The target is a peptidylprolyl isomerase from Pseudomonadota, or possibly one domain of it. The binding site spans a helical stretch at its C-terminal end and a neighbouring surface of loops and strands. The starting design is a 71-residue minibinder that meets this site with two helices.

Target sequence: MEEYFSMNSPKFDAIEVSHILLDDEGKAKEMISYLRDDPDAFAEMAREHSIADTKDSGGVIGKVLRGSLKPDIEAKIFNAAVGDLLGPFASLDRSCFEIFAVTAKYPAQLDEDVASEIKRLLREQWLMTRAQEHIIEAL

Starting binder: SRERVERVLGLVEDYKQAFLATARADYERAAAGAGPLERERHLMKFLRREDRIREFFARLAVEVRRRARAQ

Backbone model:
Amino acid sequence: MEEYFSMNSPKFDAIEVSHILLDDEGKAKEMISYLRDDPDAFAEMAREHSIADTKDSGGVIGKVLRGSLKPDIEAKIFNAAVGDLLGPFASLDRSCFEIFAVTAKYPAQLDEDVASEIKRLLREQWLMTRAQEHIIEAL
Amino acid sequence: SRERVERVLGLVEDYKQAFLATARADYERAAAGAGPLERERHLMKFLRREDRIREFFARLAVEVRRRARAQ
């Protein structure tokens, strides 16, 4: 477990983000432009305009791990500075457009959540190796 | 024999589908009752897991064919 974490630690980096979700690309572009001029308005704009469940909390998502976002979006968010605004990013079906604010960055730590994910990954890899052994022996 | 190789390649496919089914079931449980954004995050994790499984068994199928030709 510790060896896997040590060799793969950037995979377990986390960020804290807030977001605003909108159903129109034009609205999302206008919103991010406005917020770049007035970043302090982010929570108010989320409450007034976001269609996400998080709107009432001012758009707060909380902690997000690597591997949970689309790869190109993830690369941009994890390379951004705290305080940066990013987007708009289309959802997979392009029905929604998302703006992120990066509110904190955390280097990887081997905490309970990361340890659980590593155990799941290693168990799956072990089981696939056992399947491989069975297959090669049947040949 | 050709019949043995085809049977073994069938095992590769069967194992692949079993691992994919488990991954999908895990995703469906995690996504149940989650809001749209949490569901999308779970979906991204599932798609990455699916890719790892597919790649593993694709390489294994190639290895099976290679060993069959060498014998």
């Amino acid at each position: 477990m510790e060896e896997y974490f040590s060799m793969n630690s950037p995979k377990f980096d986390a960020i804290e983000v807030s977001h605003i979700l909108l159903d129109d690309e034009g609205k999302a572009k206008e919103m991010i432009s406005y917020l770049r001029d007035d970043p302090d308005a982010f929570a108010e704009m989320a409450r007034e305009h976001s269609i996400a469940d998080t709107k009432d909390s001012g758009g707060v998502i909380g902690k997000v791990l690597r591997g949970s976002l689309k790869p190109d979006i993830e690369a941009k968010i994890f390379n951004a500075a705290v305080g940066d605004l990013l987007g708009p990013f289309a959802s997979l079906d392009r029905s929604c457009f998302e703006i992120f604010a990066v509110t904190a960055k955390y280097p990887a730590q081997l905490d309970e959540d990361v340890a659980s994910e590593i155990k799941r990954l290693l168990r799956e890899q072990w089981l696939m190796t056992r399947a491989q052994e069975h297959i090669i022996e049947a040949l | 024999s050709r019949e043995r190789v085809e049977r073994v390649l069938g095992l590769v496919e069967d194992y692949k589908q079993a691992f994919l089914a488990t991954a999908r079931a895990d995703y469906e449980r995690a996504a149940a009752g989650a809001g749209p954004l949490e569901r999308e995050r779970h979906l991204m994790k599932f798609l990455r897991r699916e890719d790892r499984i597919r790649e593993f068994f694709a390489r294994l199928a190639v290895e099976v064919r290679r060993r069959a030709r060498a014998q």

Nothing here comes from experimental measurement: the structures and the effects on binding are all computational predictions. Each mutant makes one change to the template, meaning the best design so far.

Q: M44, in the binder's second helix, lies against the target loop residues S68, L69 and K70. Is predicted binding up, down or flat after M44Q?

A: Up, and the mutant becomes the template. Glutamine keeps the same neighbours, so the contacts do not explain the gain. An amide may simply suit this rather polar loop better than methionine does.

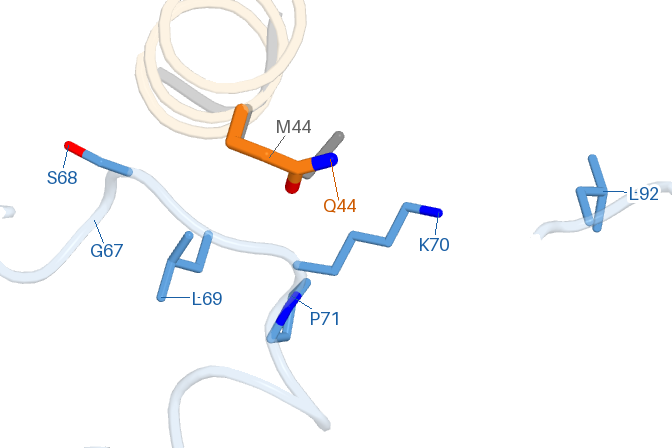
M44Q beside target residues G67 to P71, with the old side chain gray, the new one orange and the target's residues blue. Throughout, dashed lines are the polar contacts of just the one model drawn; a bond that most other predictions lack is treated as absent in the text.

Q: F19, in the binder's first helix, rests on target L127 and M128. Is there any predicted binding benefit from F19K?

A: None. It is a large liability. Lysine only grazes target L127, and binder I53 loses contact with target E124. A salt bridge appears between binder R52 and that glutamate, but it seems a poor substitute for an aromatic ring on a hydrophobic patch.

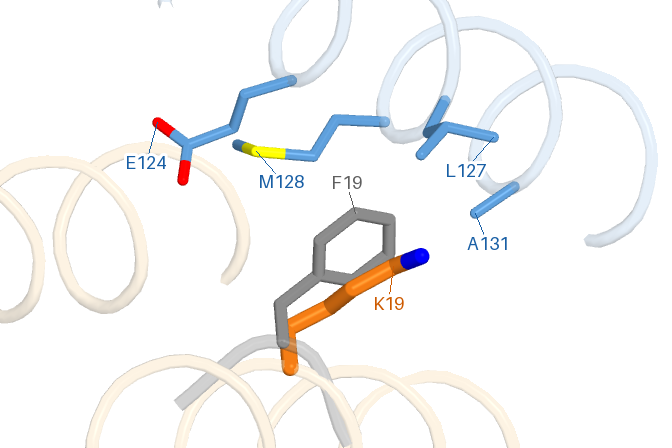
F19K with target E124, L127, M128 and A131.

Q: E40, in the binder's second helix, only brushes target S68 and K70. Does E40R sacrifice predicted binding strength?

A: Yes, strength is sacrificed. Arginine makes just a glancing contact with target L69. Binder K45 gains a salt bridge to target E117, but binder Q44 loses target L69 and K70, and binder R48 loses its hydrogen bond to the L69 backbone. Reversing the charge near target K70 may unsettle the hold on this loop.

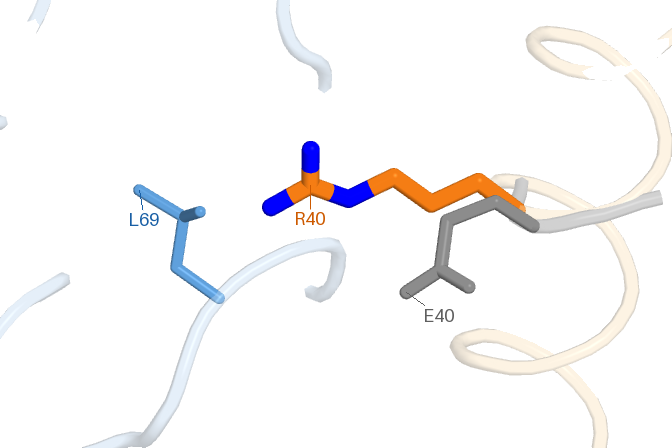
E40R near target L69, with the old binder laid onto the new pose.

Q: R48, in the binder's second helix, hydrogen-bonds to the backbone of target G67 and L69 and forms a salt bridge with target E74. What is the expected outcome of R48Q?

A: Probably diminished binding. Glutamine keeps its hold on target G67 but loses the L69 bond and the salt bridge. The site appears to need arginine's reach and positive charge.

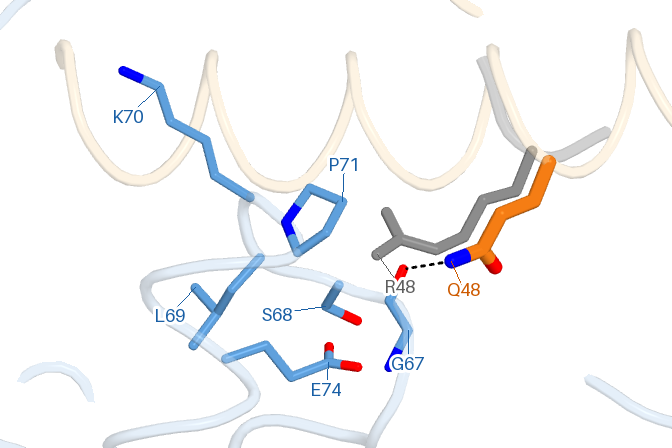
R48Q with target G67 to P71 and E74.

Q: K45, on the same binder helix, makes faint contact with target G67, S68 and E117. How does K45R affect the computed thermodynamic favourability of binding?

A: It goes up, and K45R joins M44Q in the template. The arginine hydrogen-bonds to target S68 and the R66 backbone and forms a salt bridge with target E117, while its own backbone bonds to that of target G67. Its broad guanidinium group likely engages several partners more readily than lysine's single amine.

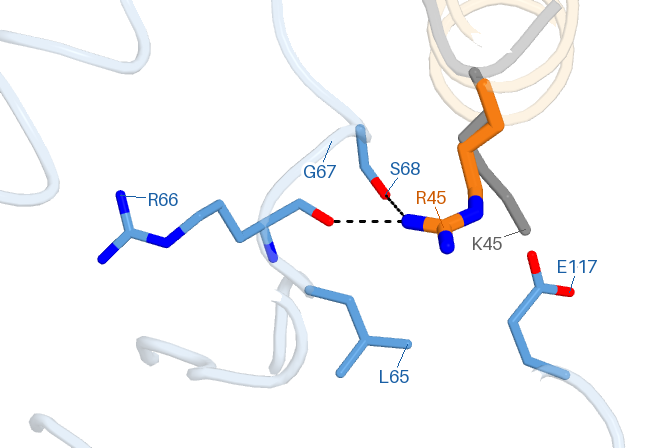
K45R with target L65 to S68 and E117.

Q: L37, near the start of the binder's second helix, leans on target T54. Is the L37T mutant predicted to bind less well than the template?

A: No, better binding is expected, and the change is carried forward. Threonine nestles among target H19, T54 and I61 and hydrogen-bonds to target D53. Binder P36, R41 and R48 also gain contacts. A small side chain with both a hydroxyl and a methyl group seems well matched to this mixed polar and nonpolar spot.

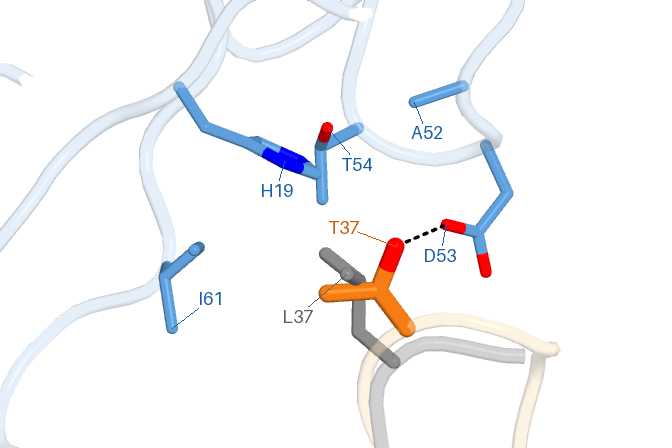
L37T with target H19, D53, T54 and I61.

Q: V64, late in the binder's second helix, sits against the target's last residue, L139. Is predicted binding up, down or flat after V64K?

A: Far down. Lysine contacts target I136 instead, and binder V8, L60 and R67 lose their contacts with target A138, I135 and I136, respectively. A long, charged side chain probably disrupts this hydrophobic cluster.

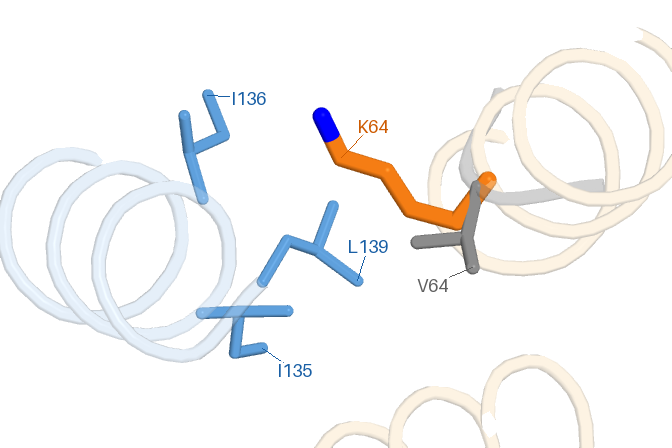
V64K with target I135, I136 and L139.

Q: Nearby, binder R67 lies across target I136 and L139. Does R67K bring any predicted binding benefit?

A: No benefit and no harm, so the template stays. Lysine covers the same residues, suggesting that the hydrocarbon stem common to both side chains supplies the contact.

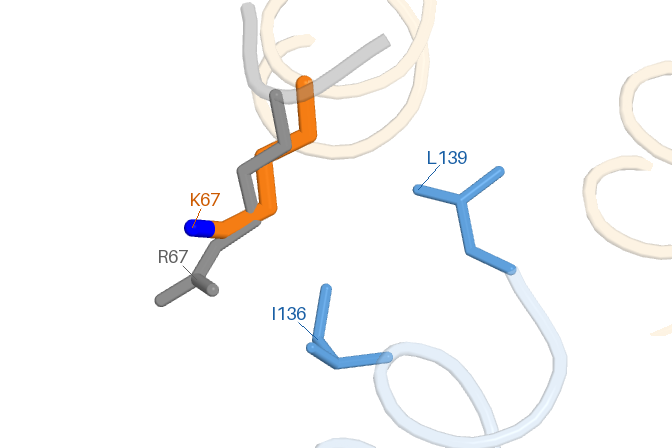
R67K with target I136 and L139.

Q: Binder R45 links the target's R66 backbone, S68 and E117. Does R45H sacrifice predicted binding strength?

A: No, strength is about preserved, though the template keeps arginine. Histidine gives up the loop bonds but rests against target E117 and hydrogen-bonds to it. Since lysine barely reaches that glutamate, firm contact with it may be what arginine and histidine have in common.

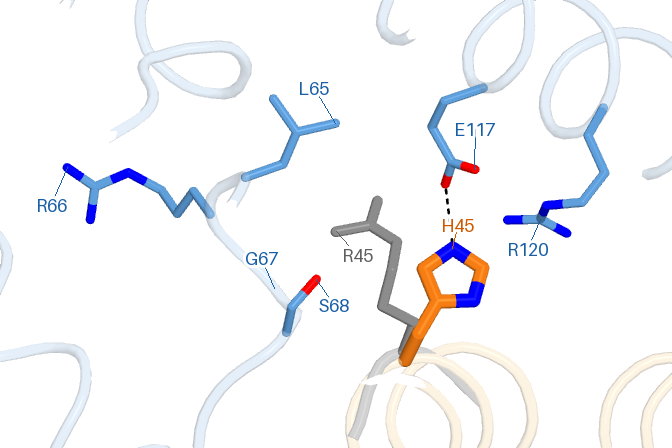
R45H with target L65 to S68, E117 and R120.

Q: Binder V64 still rests on target L139. What is the expected outcome of V64Q?

A: Probably diminished binding. Glutamine only skims target I136 and L139. Binder V8 and L60 again lose target A138 and I135, and binder R48 loses its bond to target G67. The penalty is smaller than with lysine, which suggests that a longer, polar side chain fits poorly here and a charge adds to the cost.

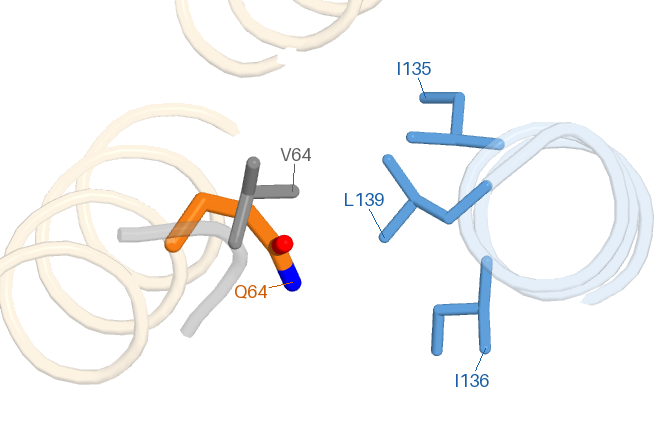
V64Q with target I135, I136 and L139.

Q: Y15, in the binder's first helix, covers target A131, H134 and I135 and hydrogen-bonds to H134. How does Y15A affect the computed favourability of binding?

A: It is essentially unaffected, and the template is unchanged. Alanine scarcely reaches target I135, and binder R48 loses its bond to target G67, while binder L60 gains contact with target I136. The contacts do not explain why so much can be lost at so little cost.

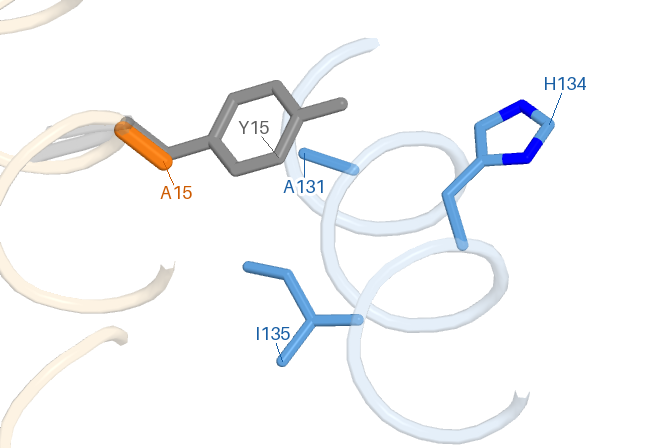
Y15A with target A131, H134 and I135.

Q: R41, in the binder's second helix, lies along target I61, V64 and S68. Would the R41I mutant be expected to bind less well than the template?

A: No, comparable binding is predicted, and the change is not kept. Isoleucine touches the same residues only lightly, and binder R48 loses its bond to target G67. Neither the charge nor the close fit of R41 appears essential.

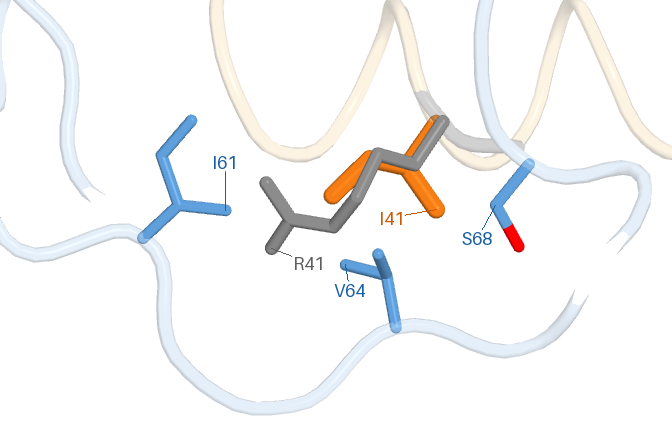
R41I with target I61, V64 and S68.

Q: V12, in the binder's first helix, contacts target I135. Is predicted binding up, down or flat after V12L?

A: Flat, so valine stays. Leucine keeps that contact, while binder V8 gains target I135 and binder L60 gains target I136. Either aliphatic side chain seems adequate here.

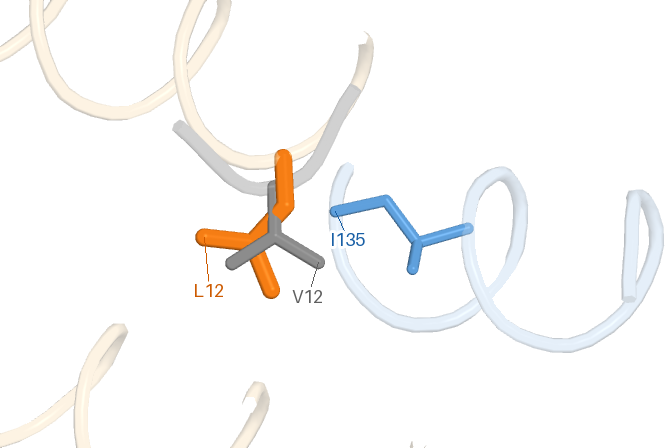
V12L with target I135.

Q: Binder T37 sits among target H19, T54 and I61 and hydrogen-bonds to target D53. Is there any predicted binding benefit from T37G?

A: None. It is a major liability. Glycine makes no lasting contact with the target. Losing both the close fit and the hydrogen bonds is the likely cause, and glycine may also loosen the start of the helix.

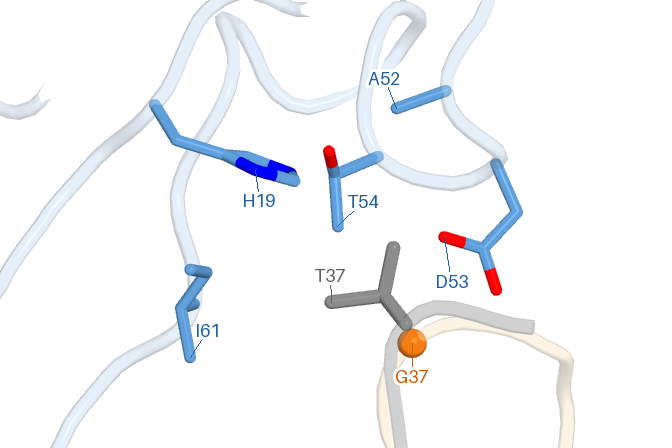
T37G with target H19, D53, T54 and I61.

Q: V8, in the binder's first helix, meets target A138 and L139. Does V8I sacrifice predicted binding strength?

A: No, strength is roughly preserved, and the template stands. Isoleucine keeps those contacts and also reaches target I135. There seems to be room for the extra carbon but little to gain from it.

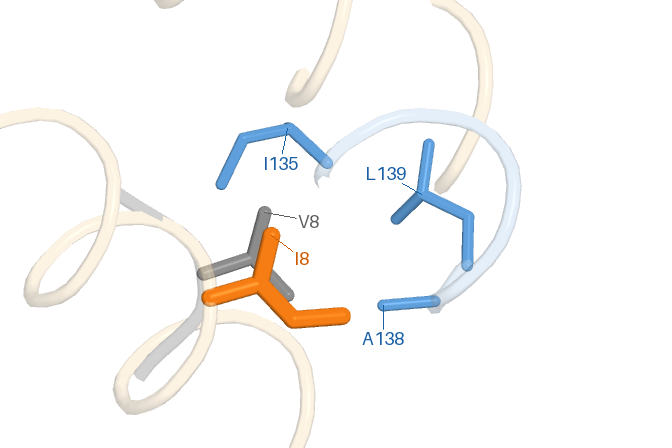
V8I with target I135, A138 and L139.

Q: Binder R41 still lies along target I61, V64 and S68. What is the expected outcome of R41Q?

A: Probably unchanged binding, so arginine remains. Glutamine retains only the contact with target S68. With charged, nonpolar and neutral polar side chains all faring alike, this position appears permissive.

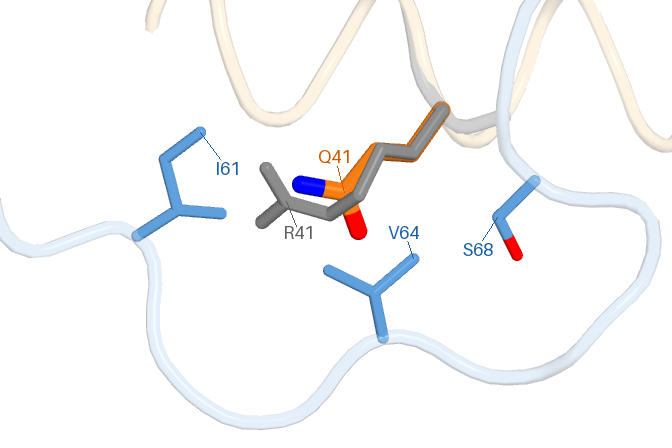
R41Q with target I61, V64 and S68.

The best design overall carries L37T, M44Q and K45R. Its interface is modelled with confidence, and it is predicted to bind far better than the starting design.

Final binder: SRERVERVLGLVEDYKQAFLATARADYERAAAGAGPTERERHLQRFLRREDRIREFFARLAVEVRRRARAQ

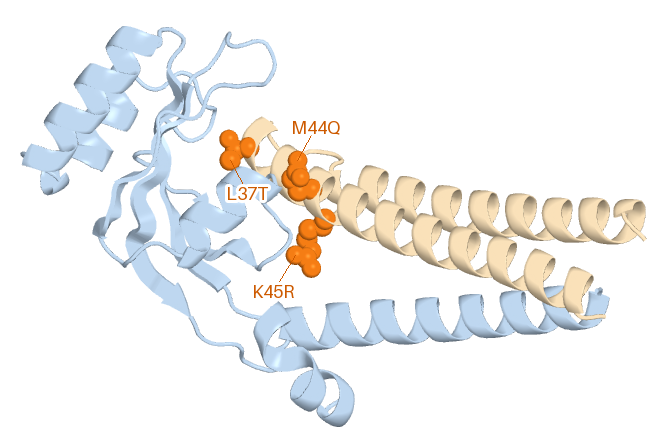
The final complex, with the target pale blue, the binder pale orange and the side chains that differ from the start as orange spheres.

Against the target's loops and nearby acidic residues, the predictions favour well-placed polar side chains. These are threonine at binder position 37 for target D53, glutamine at 44 along the S68 loop, arginine or histidine at 45 for target E117, and arginine at 48 for the loop backbone and target E74. Against the target's C-terminal helical stretch they favour hydrophobic side chains, with binder F19 on target L127 and M128 and binder V64 on target L139.

Binder positions 8, 12 and 67 tolerate conservative changes, and 15 and 41 tolerate larger ones. The predictions argue most strongly against lysine at 19 or 64 and glycine at 37, and also against arginine at 40 and glutamine at 48 or 64.